# Editing an antibody against a cyclin-like domain

The antibody Fv in this study covers a patch of helices and loops on a cyclin-like domain-containing protein from Bilateria. The surface is rich in arginine, with acidic and aromatic side chains in between. Every structure and outcome here is computed, and none rests on a binding measurement.

Target: MEKKKPKLSWPCWYYDKADLKKTPSLADGVPAETEARYRREGPRFIFDMGTRLGLHHDTIATAIVFFHRFYMFHSFKLFPRHITATCCLFLAGKVEETPKKCKDLIKVARG

Starting design: VH: EVQLVESGGGLVQPGGSLRLSCAASGFSIDKYTMDWVRQAPGKGLEWVADVEEDDDKEIYNQRFKGRFTLSVDRSKNTLYLQMNSLRAEDTAVYYCARAVQYSRALAYWGQGTLVTVSS VL: DIQMTQSPSSLSASVGDRVTITCKASQDLIGELAWYQQKPGKAPKLLIYSIYSLATGVPSRFSGSGSGTDFTLTISSLQPEDFATYYCQQGFSSVWTFGQGTKVEIK

Co-folded model of the target and the binder:
Amino acid sequence: MEKKKPKLSWPCWYYDKADLKKTPSLADGVPAETEARYRREGPRFIFDMGTRLGLHHDTIATAIVFFHRFYMFHSFKLFPRHITATCCLFLAGKVEETPKKCKDLIKVARG
Amino acid sequence: EVQLVESGGGLVQPGGSLRLSCAASGFSIDKYTMDWVRQAPGKGLEWVADVEEDDDKEIYNQRFKGRFTLSVDRSKNTLYLQMNSLRAEDTAVYYCARAVQYSRALAYWGQGTLVTVSS
Amino acid sequence: DIQMTQSPSSLSASVGDRVTITCKASQDLIGELAWYQQKPGKAPKLLIYSIYSLATGVPSRFSGSGSGTDFTLTISSLQPEDFATYYCQQGFSSVWTFGQGTKVEIK
Repeated sequence: MEKKKPKLSWPCWYYDKADLKKTPSLADGVPAETEARYRREGPRFIFDMGTRLGLHHDTIATAIVFFHRFYMFHSFKLFPRHITATCCLFLAGKVEETPKKCKDLIKVARG
Repeated sequence: EVQLVESGGGLVQPGGSLRLSCAASGFSIDKYTMDWVRQAPGKGLEWVADVEEDDDKEIYNQRFKGRFTLSVDRSKNTLYLQMNSLRAEDTAVYYCARAVQYSRALAYWGQGTLVTVSS
Repeated sequence: DIQMTQSPSSLSASVGDRVTITCKASQDLIGELAWYQQKPGKAPKLLIYSIYSLATGVPSRFSGSGSGTDFTLTISSLQPEDFATYYCQQGFSSVWTFGQGTKVEIK
């Protein structure tokens, strides 16, 4: 049974190897190798999707940071990685003032 | 058009070595996870090994680690499987396959190459 | 390794029948479950990935369902070309594993 989210380092732009040993995904029983794979795949997916949408590189980079930050507080078991990646691009678009509609993001993500 | 063509199978004696090739066309081999899967005559499918896209991370089924080695030649867009210390139970059709992008499911398969290990 | 257990090992069915094949994983796959069809002498063909997603060119009579550890492949109305062996597969762990197969034969 998942407990209240574990006490992690204060959320920030960067995390070290020690922080990656204490993630909610590991607490949920996601193997470390699987989480590491998801953390490589997510940025690749975001980069490809952002490039297809013509987004600025700064927007794409911000979305990738959001993706990694999200999964320091939430489990891959509970939050599907491709949906989270799409939402991270949407949020990064709002932050970098390069907004795209959810419909357009979902269309590219499915494609 | 995506194509995968395996070659290098044949008859080999126990203890021997063989190198299988998988020539890919219609896509760049480093953009997808690439796999070897085998099937002994009359048996089910058994995963052998893969190489992950972009970073060439190689993962082996422990049954074959130490005897089987993957390599990639990007200039030839070709995946290899080096098989050493072959045993009779390694007799199988060996398939090369390409995964769905961002999913670990095998969308494209070659037609396979038969390896027979017999005295 | 994650064990993948299919049921049944074989079945006999007639054209037009609804066919259901189950696959049980030894742990939660977080949706990384695929189904394949294989005919004798041929390479496997991907039918479904990510539990529910129909691969390109696969007829809509094929569907996948399930969650966690329990998964089902359904063929809503069996056609002559559907007599084959079906495999489930997990890609969740670093080691990929397949079920032992389910052979669908003509009754």

H: and L: mark the antibody's heavy and light chains, and residues without a prefix belong to the target. Numbering is sequential along each chain.

At the start, the acidic run from H:Glu52 to H:Asp55 in CDR-H2 pairs with Arg40 and Arg44. CDR-H3 reaches Arg37, Arg44, Phe45 and Asp48, while the light chain's partners include Arg37, Tyr38, Lys77 and Arg81. Each mutant is made from the template, the best design so far, and compared with it.

## 1. What do H:Y102Q and L:S94H do?

This mutant ranks worse. In CDR-H3, H:Tyr102 lies against Arg44 and Phe45 and hydrogen-bonds to Asp48 and the Arg44 backbone, whereas glutamine only rests against Arg44. In CDR-L3, histidine loses the hydrogen bond from L:Ser94 to Glu33. Either loss could matter.

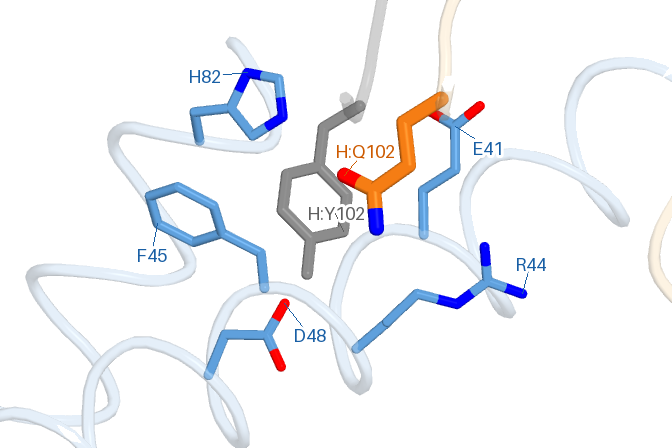
H:Y102Q near Arg44, Phe45 and Asp48, with the old side chain gray, the new one orange and target residues blue. In every panel, a dashed line is a polar contact in that particular model; the description keeps to bonds found in a majority of the models.

## 2. How do L:I30Q and L:G91L fare?

Predicted affinity decreases. Both positions keep their contacts: L:Gln30 in CDR-L1 meets Lys77, and the L:Leu91 backbone in CDR-L3 bonds to Arg37. The cost may be indirect, since CDR-L3 gains contacts while H:Glu53 and H:Tyr102 lose hydrogen bonds to Arg44.

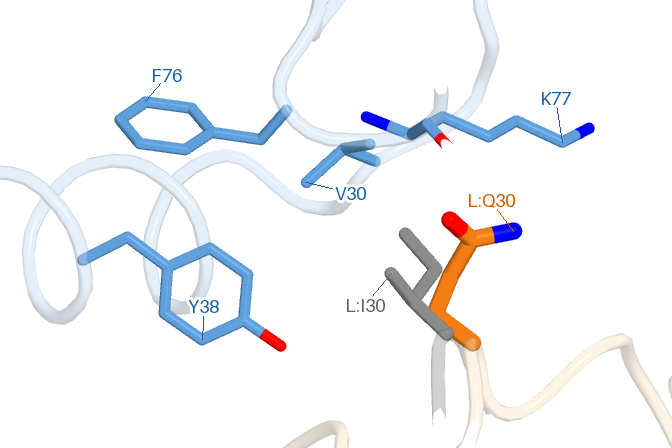
L:I30Q beside Val30, Tyr38, Phe76 and Lys77.

## 3. What follows from H:Y102V with L:E32Q?

The pair is predicted to impair binding severely. No reliable pose emerges, so only the old contacts offer clues. Valine lacks the ring and hydroxyl of H:Tyr102, and glutamine removes the charge that pairs L:Glu32, in CDR-L1, with Arg37 and Arg81.

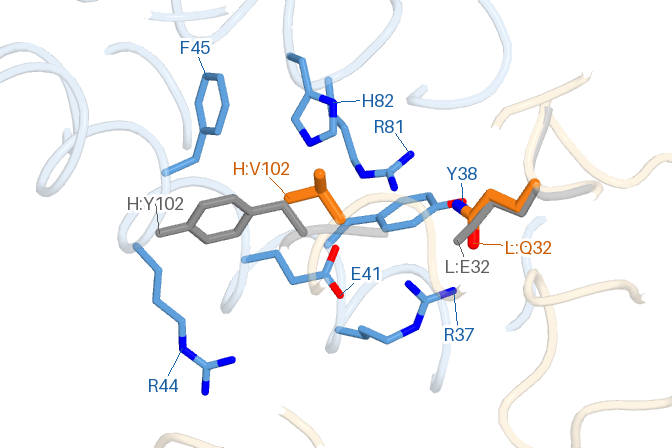
H:Y102V and L:E32Q laid onto the template's pose, near Arg37, Tyr38, Phe45 and Arg81.

## 4. What happens with H:Q101R, H:S103D and L:G31Y?

Together they are predicted to improve binding, and this mutant becomes the template. In CDR-L1, L:Tyr31 reaches Pro80, where glycine has no lasting contact, and neighboring L:Ile30 gains Tyr38 and Phe76. In CDR-H3, H:Arg101 only grazes Asp48, much like the glutamine it replaces, and neither residue at H:103 holds the target. An aromatic ring against proline is a plausible gain, but the edits are not tested separately.

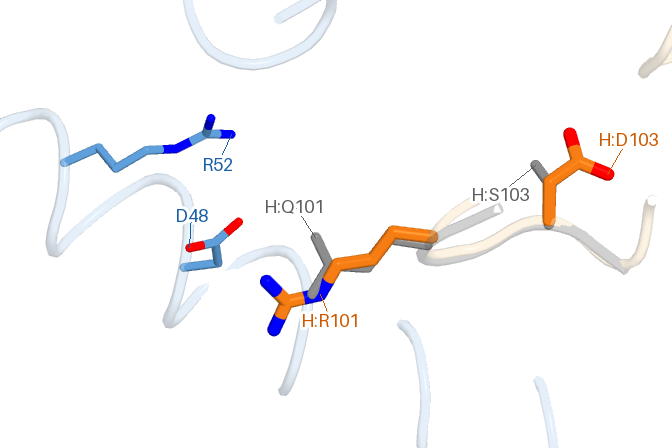
H:Q101R and H:S103D with Asp48 and Arg52.

## 5. What does H:Y102V do alone?

The edit is predicted to be harmful. Valine keeps the contact with Phe45 but gives up Arg44, the hydrogen bond to Asp48 and backbone bonds to Arg81 and His82. This site appears to suit a long aromatic side chain with a polar tip better than a short hydrophobic one.

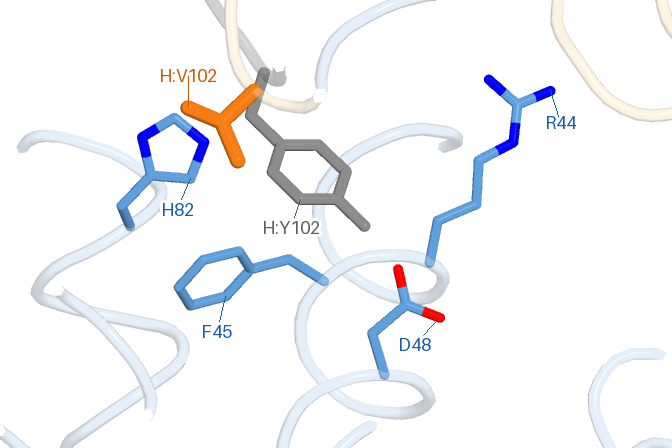
H:Y102V among Arg44, Phe45, Asp48 and His82.

## 6. How does the complex respond to L:I30G?

Predicted affinity increases, and glycine enters the template. L:Ile30 lies against Tyr38, Phe76 and Lys77, whereas glycine merely brushes Lys77. Meanwhile Arg37 changes partners: it leaves L:Glu32, forms a salt bridge with H:Asp50, hydrogen-bonds to H:Thr33 and rests against H:Glu52. L:Glu32 also escapes the like charge of Glu41. Removing bulk may let the antibody settle into a better charge arrangement, worth more than the lost packing.

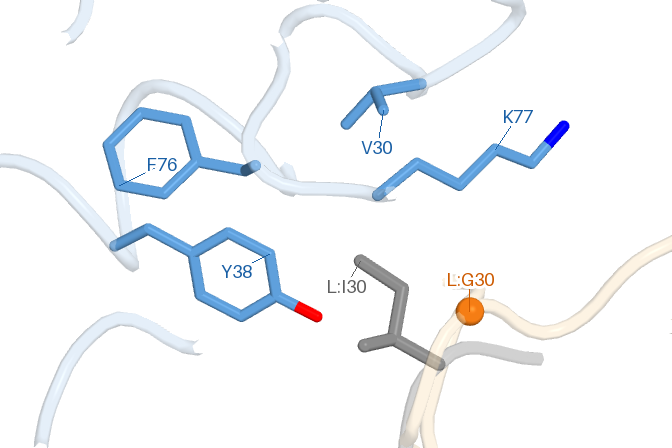
L:I30G beside Tyr38, Phe76 and Lys77.

## 7. What comes of H:D54W and H:Y102K?

The mutant ranks far worse, and its pose shifts. In CDR-H2, tryptophan trades the salt bridge between H:Asp54 and Arg44 for packing against Arg37 and Arg40. H:Lys102 keeps Phe45 and finds new backbone hydrogen bonds, but loses Asp48. H:Arg101 now sits near the like-charged Arg44, and Arg37 leaves H:Thr33 and H:Asp50. A more positive binder probably suits these arginines poorly.

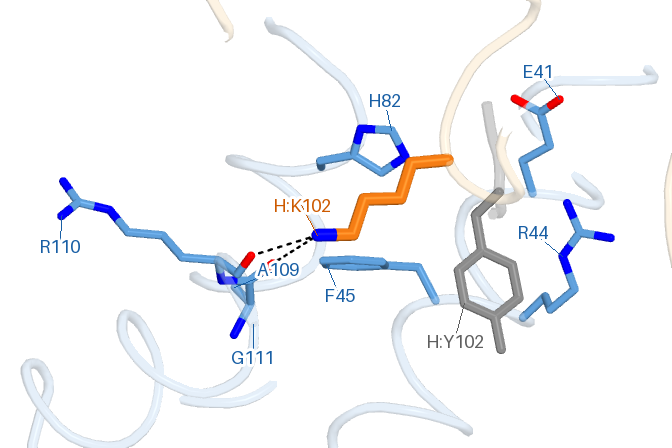
H:Y102K with Arg44, Phe45, His82, Ala109 and Arg110.

## 8. Where do H:R101Y, L:G30Y and L:Y31F lead?

These edits are predicted to destabilize the complex. H:Tyr101 meets Arg44 and L:Tyr30 meets Val30 and Lys77, both replacing residues with only glancing contacts. L:Phe31 keeps Pro80 but loses Leu78. The pose shifts and Arg37 returns from H:Asp50 to L:Glu32, which may outweigh the added aromatic packing.

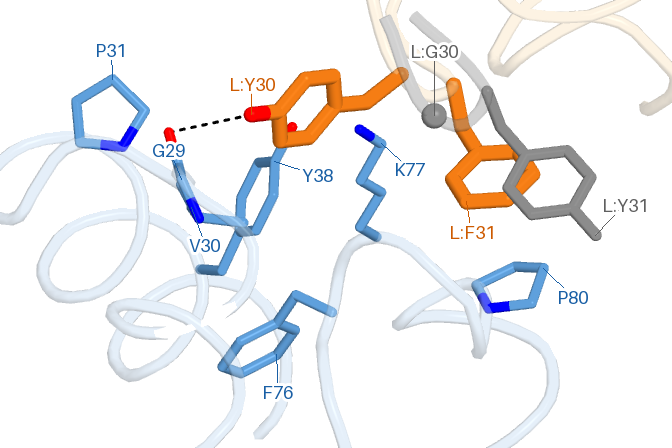
L:Y31F and L:G30Y near Val30, Tyr38, Lys77 and Pro80.

## 9. What is the effect of H:Y102I, L:D28W and L:Y31F?

Predicted affinity decreases sharply. H:Ile102 fits against Phe45, Arg81 and His82 but cannot supply tyrosine's hydrogen bond to Asp48. In CDR-L1, L:Trp28 still touches Lys77 without aspartate's salt bridge, and L:Phe31 adds Phe79. Arg37 again parts from H:Thr33 and H:Asp50. The new nonpolar contacts seem a poor exchange for the polar ones.

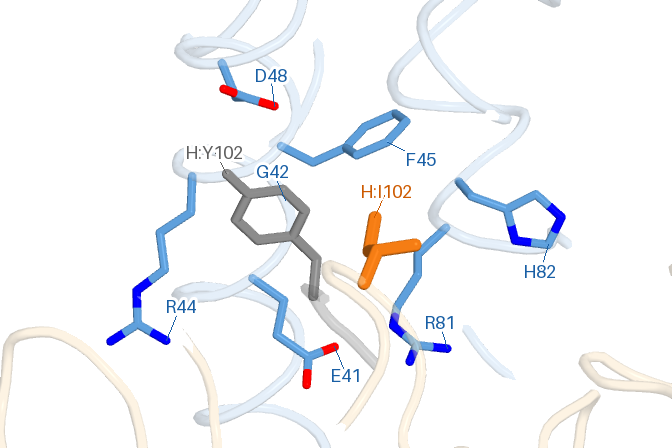
H:Y102I among Phe45, Asp48, Arg81 and His82.

## 10. How do L:Y52S and L:F92L fare?

The pair is predicted to stabilize the complex, and both edits join the template. Position L:52, in CDR-L2, has no persistent target contact before or after. In CDR-L3, leucine lets go of Val30 but keeps Pro31, Lys77 and the backbone bond to Thr34. L:Asp28 swaps its salt bridge with Lys77 for a backbone hydrogen bond. These contacts do not readily explain the gain.

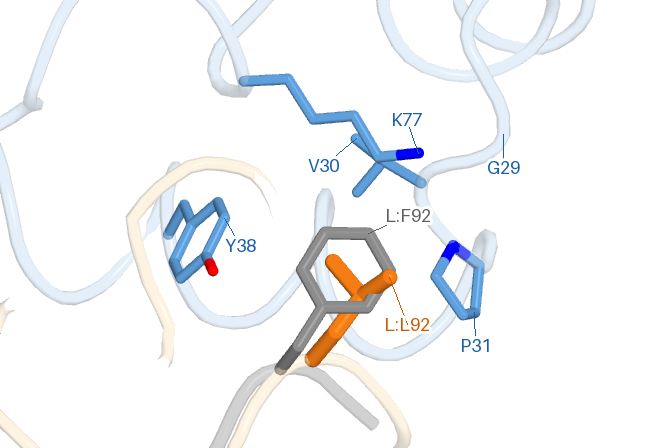
L:F92L beside Val30, Pro31 and Lys77.

## 11. What do H:D103W, H:R104Q and L:E32M do?

They are predicted to be very harmful, and the antibody cannot be placed with confidence. In the template, H:Asp103 and L:Glu32 both form salt bridges with Arg81, and L:Glu32 hydrogen-bonds to Tyr38. Losing these acids probably costs more than any relief from removing the charge of H:Arg104, in CDR-H3, beside Arg37.

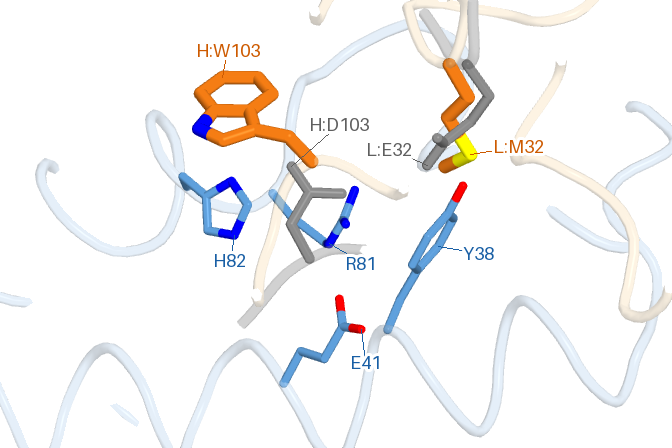
H:D103W and L:E32M laid onto the template's pose, with Tyr38, Glu41, Arg81 and His82.

## 12. What about H:Y102Q, L:E32I and L:S94L?

This combination ranks far worse and yields no trustworthy pose. L:Ser94 only skims Glu33 and Thr34, so the other edits are likelier causes. Isoleucine cannot reproduce the polar bonds of L:Glu32 to Tyr38 and Arg81, and H:Gln102 offers no ring to Arg44 and Phe45.

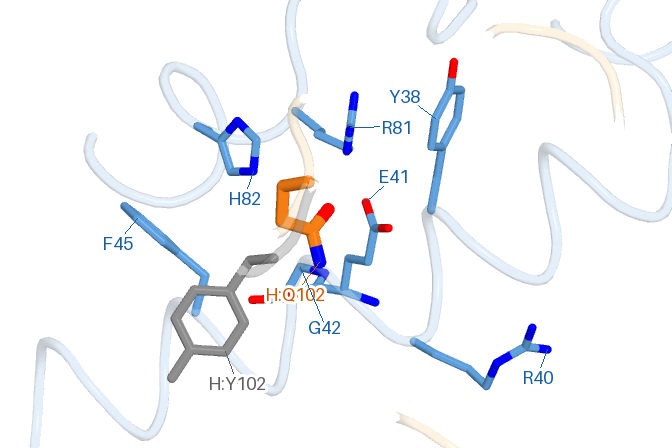
H:Y102Q laid onto the template's pose, near Glu41, Phe45, Arg81 and His82.

## 13. What happens with H:D54W and L:G30D?

A large decrease in predicted affinity follows. H:Trp54 leans on Arg40 and Arg44 but has no charge to pair with them. L:Asp30 reaches further than glycine, touching Lys77 and hydrogen-bonding to Tyr38. However, Arg37 loses its heavy-chain salt bridges and L:Glu32 again lies near Glu41. Even on a basic surface, an acid's value seems to depend on its placement.

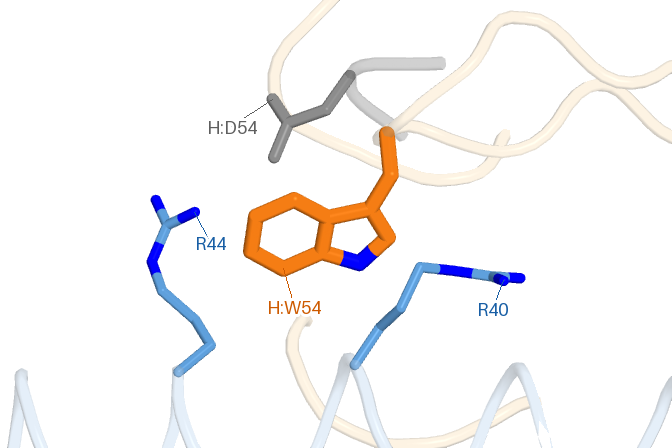
H:D54W with Arg40 and Arg44, the template laid onto the new pose.

## 14. What results from H:Y102K, L:D28W and L:G30E?

The edits are predicted to destabilize the complex greatly. The pose shifts, and H:Lys102 holds none of tyrosine's contacts. L:Trp28 rests against Lys77 in place of a backbone bond, while L:Glu30 gains bonds to Tyr38 and Arg81. These apparently cannot offset the losses at H:102 and the departure of Arg37 from H:Thr33 and H:Asp50.

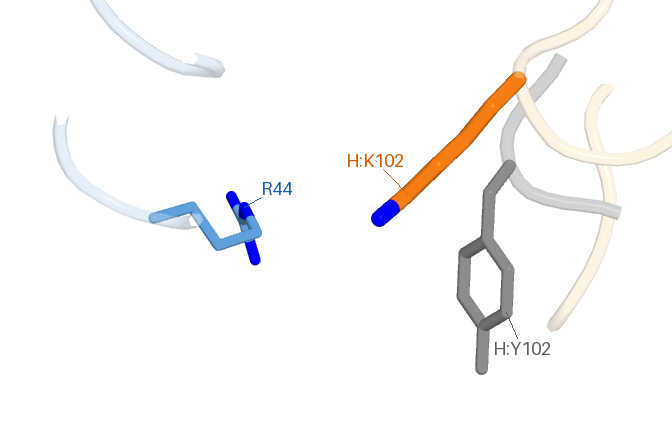
H:Y102K with Arg44, the template laid onto the new pose.

## 15. What does L:L92F do alone?

Restoring phenylalanine ranks worse. The ring adds packing against Val30 and Thr34, yet Arg37 moves from H:Thr33 and H:Asp50 to L:Glu32 and L:Gly91. This single edit shows that the predictions prefer leucine here, perhaps because its smaller size lets Arg37 stay with the heavy chain.

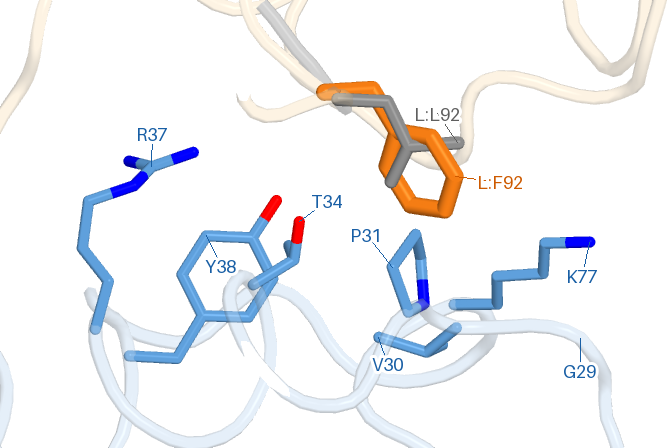
L:L92F near Val30, Pro31, Thr34 and Arg37, the template laid onto the new pose.

## 16. How does L:G30W combine with L:L92F?

The pair is predicted to impair binding strongly. L:Trp30 presses against Lys77, which glycine hardly reaches, and L:Phe92 gains Val30 but loses Lys77. Arg37 again shifts toward the light chain, and L:Glu32 approaches Glu41. The drop exceeds that of L:L92F alone, suggesting that tryptophan at L:30 adds its own cost.

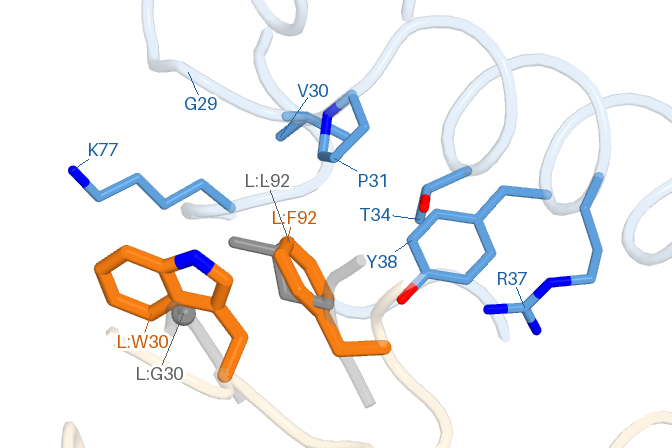
L:L92F and L:G30W among Val30, Pro31, Arg37 and Lys77.

## What does this target want from a binder?

The best design is mutant 10, which ranks far better than the start and has a confidently predicted interface. It carries H:Q101R, H:S103D, L:I30G, L:G31Y, L:Y52S and L:F92L.

Final design: VH: EVQLVESGGGLVQPGGSLRLSCAASGFSIDKYTMDWVRQAPGKGLEWVADVEEDDDKEIYNQRFKGRFTLSVDRSKNTLYLQMNSLRAEDTAVYYCARAVRYDRALAYWGQGTLVTVSS VL: DIQMTQSPSSLSASVGDRVTITCKASQDLGYELAWYQQKPGKAPKLLIYSISSLATGVPSRFSGSGSGTDFTLTISSLQPEDFATYYCQQGLSSVWTFGQGTKVEIK

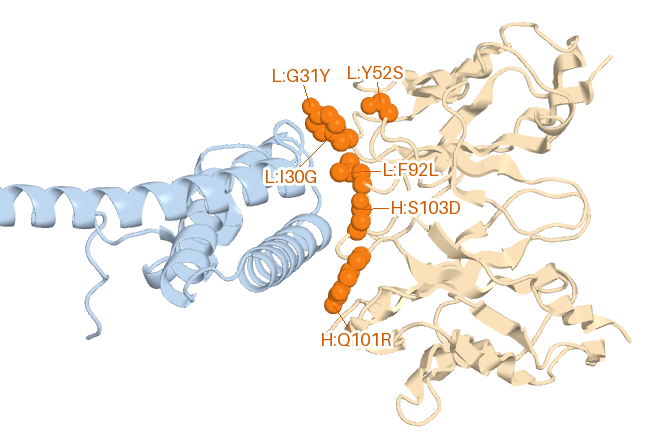
The whole final complex, with the target pale blue, the binder pale orange and side chains that differ from the start as orange spheres.

The predictions favor well-placed acids facing the target's arginines. The run from H:Glu52 to H:Asp55 serves Arg40 and Arg44, while H:Asp50 and H:Glu52, helped by H:Thr33, hold Arg37. H:Asp103 and L:Glu32 pair with Arg81. Every mutant that replaces H:Asp54 or L:Glu32 ranks far worse, though each also carries other edits.

At H:102 they favor tyrosine, which combines packing against Arg44 and Phe45 with a hydrogen bond to Asp48. On the light chain they favor glycine at L:30 and leucine over phenylalanine at L:92, both supported by single edits. L:Tyr31 covers Lys77, Leu78 and Pro80, although its separate contribution is untested.

The predictions argue against removing the paired acids, replacing H:Tyr102, or adding bulk at L:30 and L:92. Extra local contacts at those light-chain positions appear to be a poor bargain when Arg37 loses its heavy-chain partners.